Minibinder designs against a Sporosarcina replication protein

The target was Replication protein, from unclassified Sporosarcina, and the sequence may cover only one domain of it.

Target sequence: MSILEKEPLQFDRALAAKIGFNESIVLQQLHALLLDSEDMEGQQWVCKSYNAWRVQFPFWSVDTIKRTIKKLEKAGYIHSKRVGQKEKWYSVNYETCTTEAITLLPVYSDEKN

Starting binder sequence: QIEANKRRLAYIDREMDRLLELRAASSSSAERADLARQIENYQQDAIATNQRLFDAVDEAIAAQGGNETFLDAIPRYIN

The predicted pose of the binder on its target:
Amino acid sequence: MSILEKEPLQFDRALAAKIGFNESIVLQQLHALLLDSEDMEGQQWVCKSYNAWRVQFPFWSVDTIKRTIKKLEKAGYIHSKRVGQKEKWYSVNYETCTTEAITLLPVYSDEKN
Amino acid sequence: QIEANKRRLAYIDREMDRLLELRAASSSSAERADLARQIENYQQDAIATNQRLFDAVDEAIAAQGGNETFLDAIPRYIN
């Protein structure tokens, strides 16, 4: 039986201090979404609207979400792109995370060569 | 304590944005190195300030009886 919780938001206090509370939550959530995706295509992308962010975290405004994503992009932790007119897609830059000694949970490990 | 640390984080954020922009526009090796040192100092200040902010939230929870978790409490302070 899977012990996979439906929507576990893991809070990493050390990560939050390093990159900011909102930034740590968004980065961790995107990581979880990428791992939960069945489309494992090298660098995976997930789609998430600002409304979906607000439904999950109703204490955030759209402006807060935009600022948080912008800071993560500027620091190099994520990439985002728009596909079509209104779809925002995100991926995590795991190379930068490794370089800065950031470990996201659950750990995505490739133990094979 | 909470509001003071939040104001400091906002200040640090603005200063780092300014310094990053200056570094991106600079072609002087010495100037770029000096800007990198300033950015690093602000990064360390931000880490310490976040730690103090989170400690202040913990203290606020304890003052209210200690029954609320950090994640339940923190939206009242940082949003």
């Amino acid at each position: 039986m899977s012990i996979l919780e439906k929507e576990p938001l893991q809070f990493d206090r050390a990560l939050a201090a390093k990159i900011g509370f909102n930034e740590s939550i968004v980065l961790q959530q995107l990581h979880a979404l990428l791992l939960d995706s069945e489309d494992m295509e090298g660098q995976q992308w997930v789609c998430k609207s600002y409304n979906a962010w607000r439904v999950q975290f109703p204490f955030w405004s759209v402006d807060t979400i935009k600022r948080t994503i912008k800071k993560l992009e500027k620091a190099g932790y994520i990439h985002s792109k728009r596909v079509g007119q209104k779809e925002k897609w995100y991926s995590v830059n795991y190379e930068t995370c490794t370089t800065e000694a950031i470990t996201l949970l659950p750990v995505y490990s490739d133990e094979k060569n | 304590q909470i509001e003071a640390n939040k104001r400091r984080l906002a200040y640090i954020d603005r200063e780092m944005d300014r310094l990053l922009e200056l570094r991106a526009a600079s072609s002087s090796s010495a100037e770029r190195a000096d800007l990198a040192r300033q950015i690093e100092n602000y990064q360390q200040d931000a880490i310490a300030t976040n730690q103090r902010l989170f400690d202040a939230v913990d203290e606020a929870i304890a003052a209210q009886g200690g029954n609320e978790t950090f994640l339940d409490a923190i939206p009242r302070y940082i949003n």

All structures and binding changes described here were computed, and none was measured.

The first design, A46M/P75L, was a better predicted binder than the starting sequence. In the binder's second helix, A46 had only grazed target A17, whereas the longer methionine reached target I19. In the third helix, P75 had rested on target F59, and leucine contacted both F59 and F21. Either added hydrophobic contact could explain the gain, and this design became the parent.

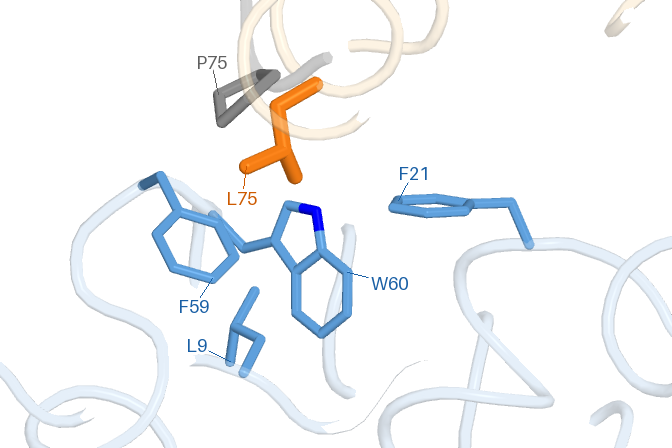
P75L beside target L9, F21, F59 and W60, with the old side chain in gray, the new one in orange and target residues in blue. Here and below, any dashes link polar atoms that lie close in one sampled model; the text counts only contacts that most of the models share.

M16K/E21D, in the first helix, improved the modelled interface and was carried forward. Neither residue at binder position 16 held a steady contact with the target. E21 had none either, but the shorter aspartate formed a salt bridge with target K74, and binder D13 now packed against target K71. The edits were made together, so the bridge could not be given the credit.

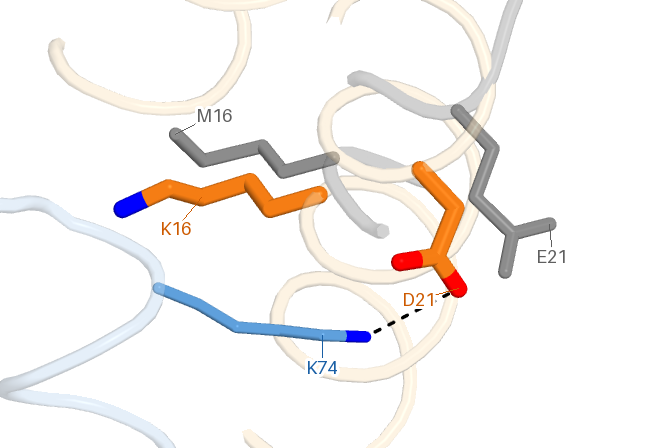
E21D and M16K, shown with target K74.

N79M, at the binder's C-terminus, gave a poorer predicted binder and was dropped. The asparagine had lain loosely against target N22, F59, W60 and T64, while methionine packed on F59. This partly polar spot may suit a small amide better than a longer hydrophobic chain.

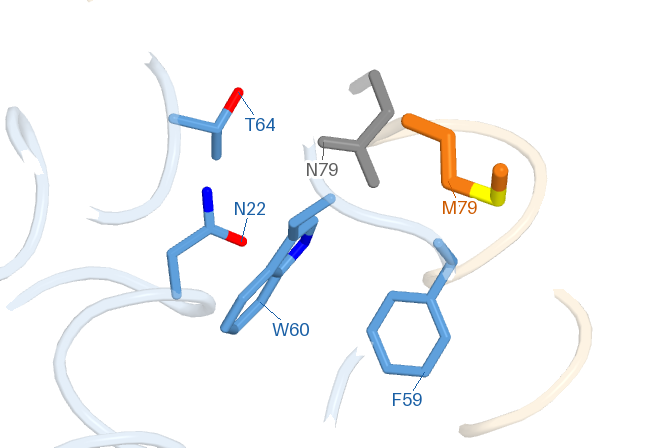
N79M near target N22, F59, W60 and T64.

F54I was predicted to be harmful and was not kept. From the second helix, F54 had covered target R13, A16, A17 and F21 and made a backbone hydrogen bond to R13. Isoleucine lost that bond and the A16 contact. Binder N50 and L53 gained contact with target F21, but L71 and L75 lost it, and binder D55 lost its salt bridge to R13. The broad ring probably held the surrounding contacts in place better than a branched side chain could.

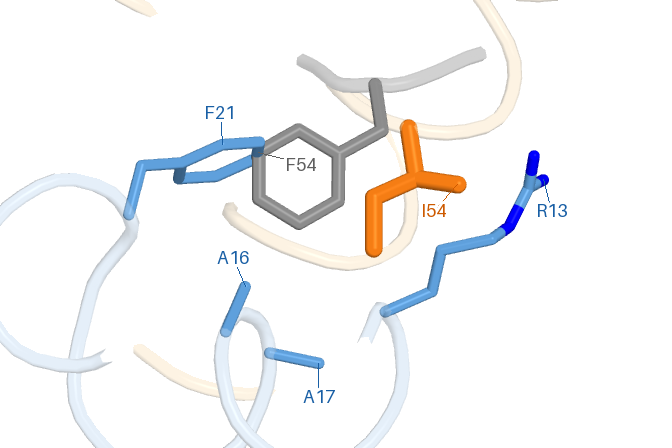
F54I against target R13, A16, A17 and F21.

With Q43W/N50R, both in the second helix, the modelled interface deteriorated, and the parent stayed. Tryptophan kept Q43's hydrogen bond to the target K18 backbone and added packing on K18 and E100. Arginine kept N50's bond to the target A17 backbone and also reached K18 and G20. However, binder D13, M46 and F54 lost packing on target K71, I19 and F21, respectively, suggesting that the extra bulk displaced its neighbors.

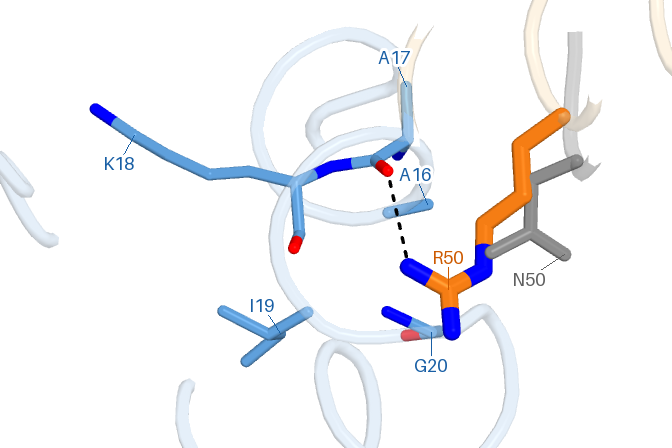
N50R alongside target residues A16 to G20.

N50F/F54V was a far poorer predicted binder and was discarded. The edits removed both N50's ability to hydrogen-bond to the target A17 backbone and the ring that had covered R13, A16, A17 and F21. The binder could no longer be placed reliably, so the new side chains' contacts were unknown.

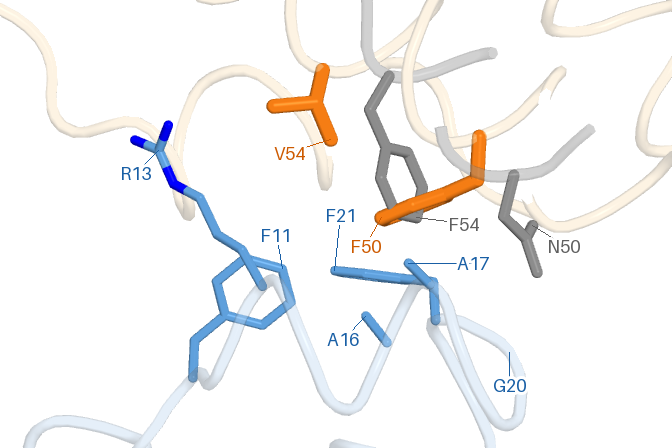
N50F and F54V with target F11, R13, A16, A17, G20 and F21.

D58E was predicted to be harmless but brought no gain, so D58 stayed. Both acids formed a salt bridge from the second helix to target R13, suggesting that side-chain length mattered little here. Binder N79 also gained a hydrogen bond to the target F59 backbone, with no evident benefit.

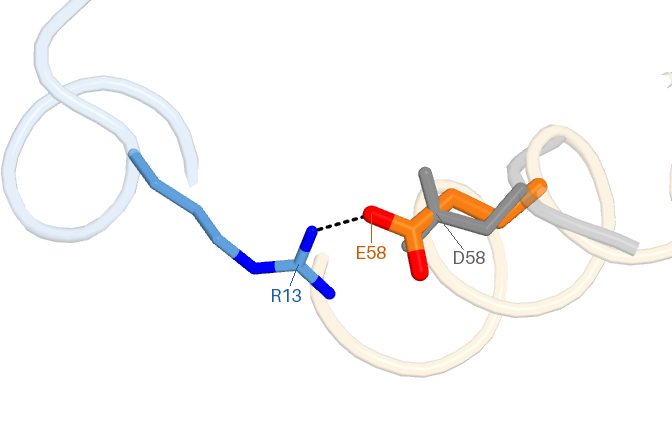
D58E beside target R13.

I74G, in the third helix, made a better predicted binder and became the parent. Isoleucine had packed on target F21, which glycine hardly reached. Binder L71 also lost its packing on F21, and D13 its packing on target K71. These losses did not explain the gain, although removing the side chain may have let the helix settle differently.

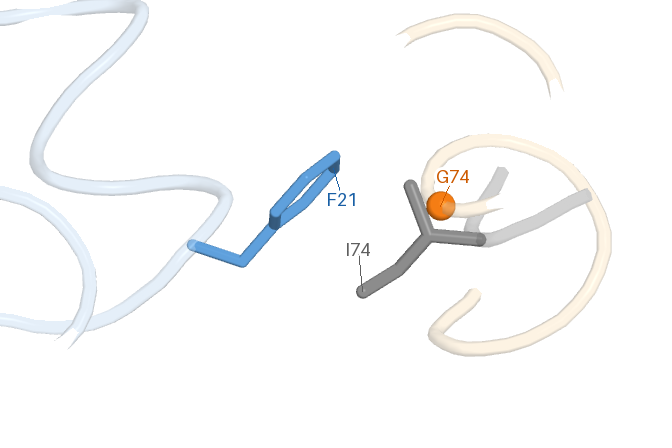
I74G next to target F21.

The modelled interface deteriorated sharply with D21E/F70S, which was rejected. Binder F70, in the third helix, had packed on target F11, R13 and F21, whereas serine only brushed F11, a residue that binder F54 now contacted. E21 lost the salt bridge to target K74, and binder D17 stopped packing on that lysine. Stripping a ring from an aromatic patch seemed the likelier cause, though this design alone could not separate the edits.

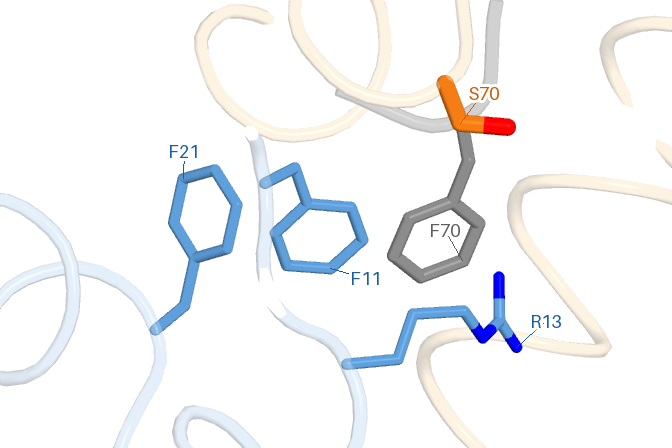
F70S facing target F11, R13 and F21.

I47V/I78L left predicted binding about the same, and the parent was retained. In the second helix, valine packed on target K18 as isoleucine had, and in the third, leucine preserved the contact with target F21. Both sites appeared to accept a similar aliphatic side chain.

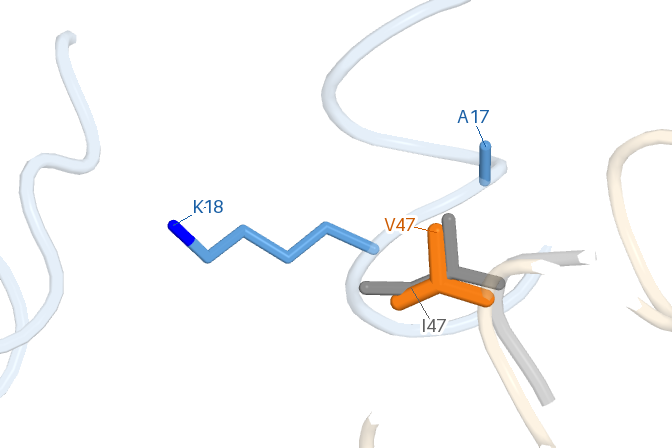
I47V near target A17 and K18.

N50M/F54Q was predicted to be very harmful and was set aside. Methionine could not reproduce the amide's hydrogen bond to the target A17 backbone, and glutamine put a polar group where a ring had lain over A16, A17 and F21. No dependable binding arrangement emerged, and the loss could not be apportioned between the edits.

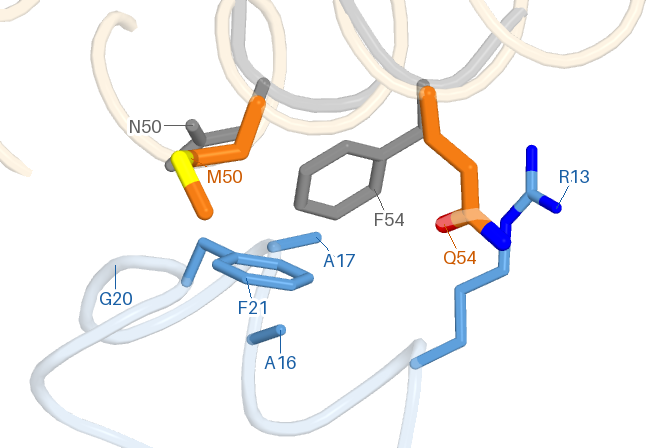
F54Q and N50M, laid onto the parent's pose, with target R13, A16, A17, G20 and F21.

D55T/D72W made little difference to the modelled interface and was not adopted. Threonine in the second helix gave up D55's salt bridge to target R13. In the third helix, D72 had lacked a steady partner, and tryptophan packed on target F59. The changes may have offset each other, or both may have been minor, with binder D58 still available to pair with R13.

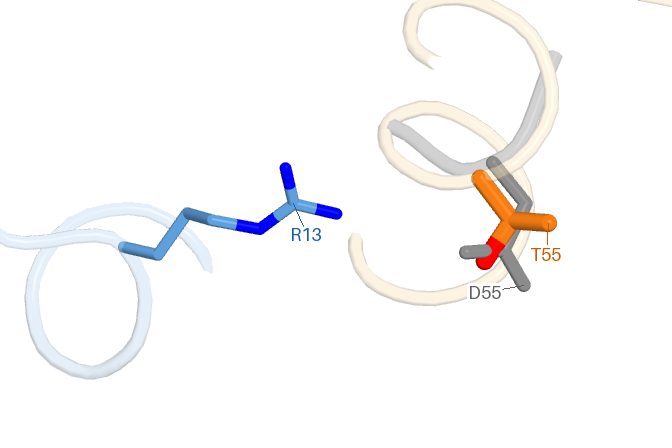
D55T beside target R13.

N50Q/F70M gave a much poorer predicted binder, leaving the parent in place. Glutamine still packed on target A17 but lost the backbone hydrogen bond, despite carrying the same amide as asparagine. Methionine kept F70's contact with target F11 but not those with R13 and F21. Added packing of binder D13 on target K71 and binder L71 on target L9 did not compensate. The amide's reach, the ring's breadth or both may have mattered.

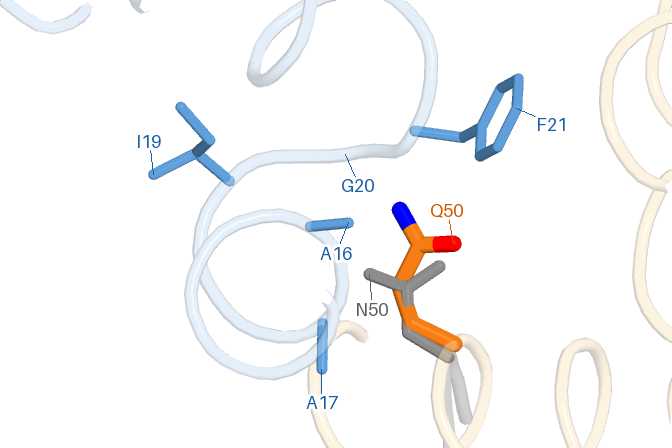
N50Q with target A16, A17, I19, G20 and F21.

N5L/D21E, in the first helix, was predicted to be harmless and was not carried forward. Binder position 5 had no steady target contact before or after, and E21 again lost the salt bridge to target K74. That bridge therefore looked dispensable, which pointed to F70S as the main problem in D21E/F70S and left the gain from M16K/E21D without a clear explanation.

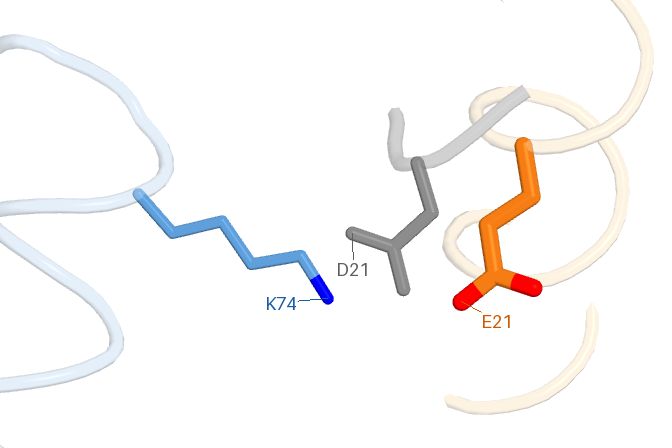
D21E near target K74.

With D72N/L75I, in the third helix, the modelled interface was essentially unchanged, so the parent stood. Neither residue at binder position 72 engaged the target steadily. L75 had packed on target F21, F59 and W60, and isoleucine kept F21 and F59, which was apparently enough.

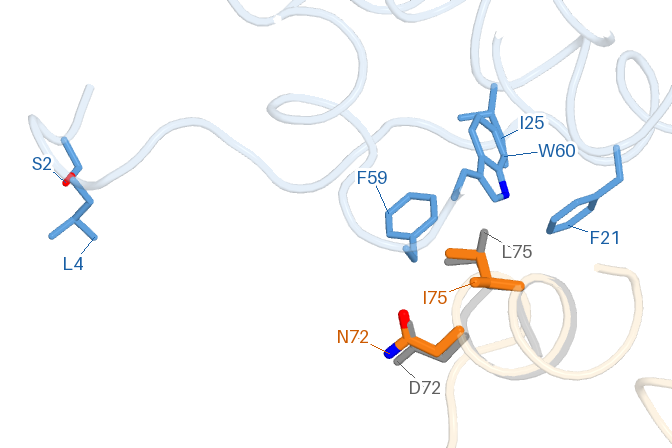
L75I and D72N with target S2, L4, F21, I25, F59 and W60.

N50K/I78M was a far poorer predicted binder and was rejected. Lysine lost N50's hydrogen bond to the target A17 backbone and only skimmed A17 through G20, while methionine preserved I78's packing on target F21. Binder M46 also lost target I19, and binder D55 its bridge to R13. These changes made N50K the likelier cause, though it was not isolated.

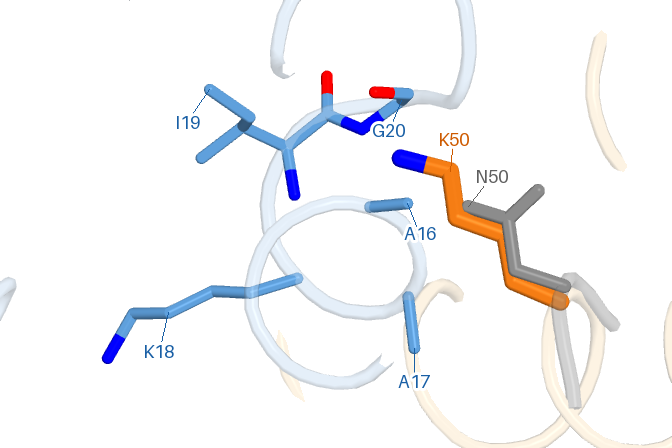
N50K alongside target residues A16 to G20.

The best design overall was thus M16K/E21D/A46M/I74G/P75L, a far better predicted binder than the start, with a confidently modelled interface.

Final binder sequence: QIEANKRRLAYIDREKDRLLDLRAASSSSAERADLARQIENYQQDMIATNQRLFDAVDEAIAAQGGNETFLDAGLRYIN

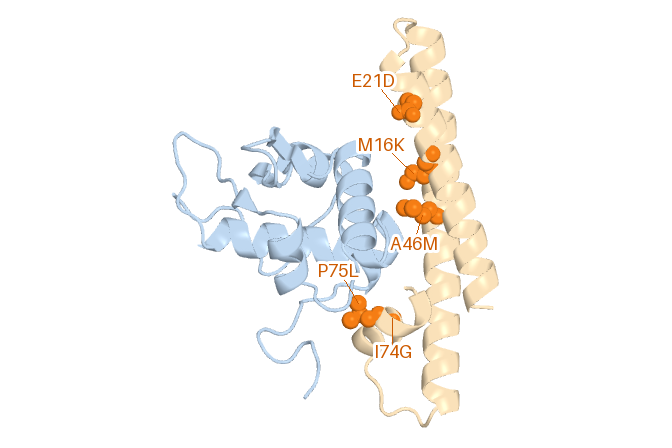
The final complex, with the target in pale blue, the binder in pale orange and side chains that differ from the start as orange spheres.

For this target, the predictions favored aromatic rings at binder positions 54 and 70, with F54 over target R13, A16, A17 and F21, and F70 against F11, R13 and F21. They also favored asparagine at 50, hydrogen-bonded to the target A17 backbone. Every design that replaced one of these three fared worse, although only F54I was tested alone.

Around that core, the modelled interface favored aliphatic side chains: methionine at binder position 46 for target I19, isoleucine or valine at 47 for K18, leucine or isoleucine at 75 for F21 and F59, and either of those at 78 for F21. Binder acids met the target's positive charges, D13 at K71, D17 at K74 and either acid at 58 at R13, while the bridges from D21 and D55 appeared less important. The predictions preferred glycine to isoleucine at 74 and asparagine to methionine at 79, and argued most strongly against larger residues at 50 and the loss of either ring.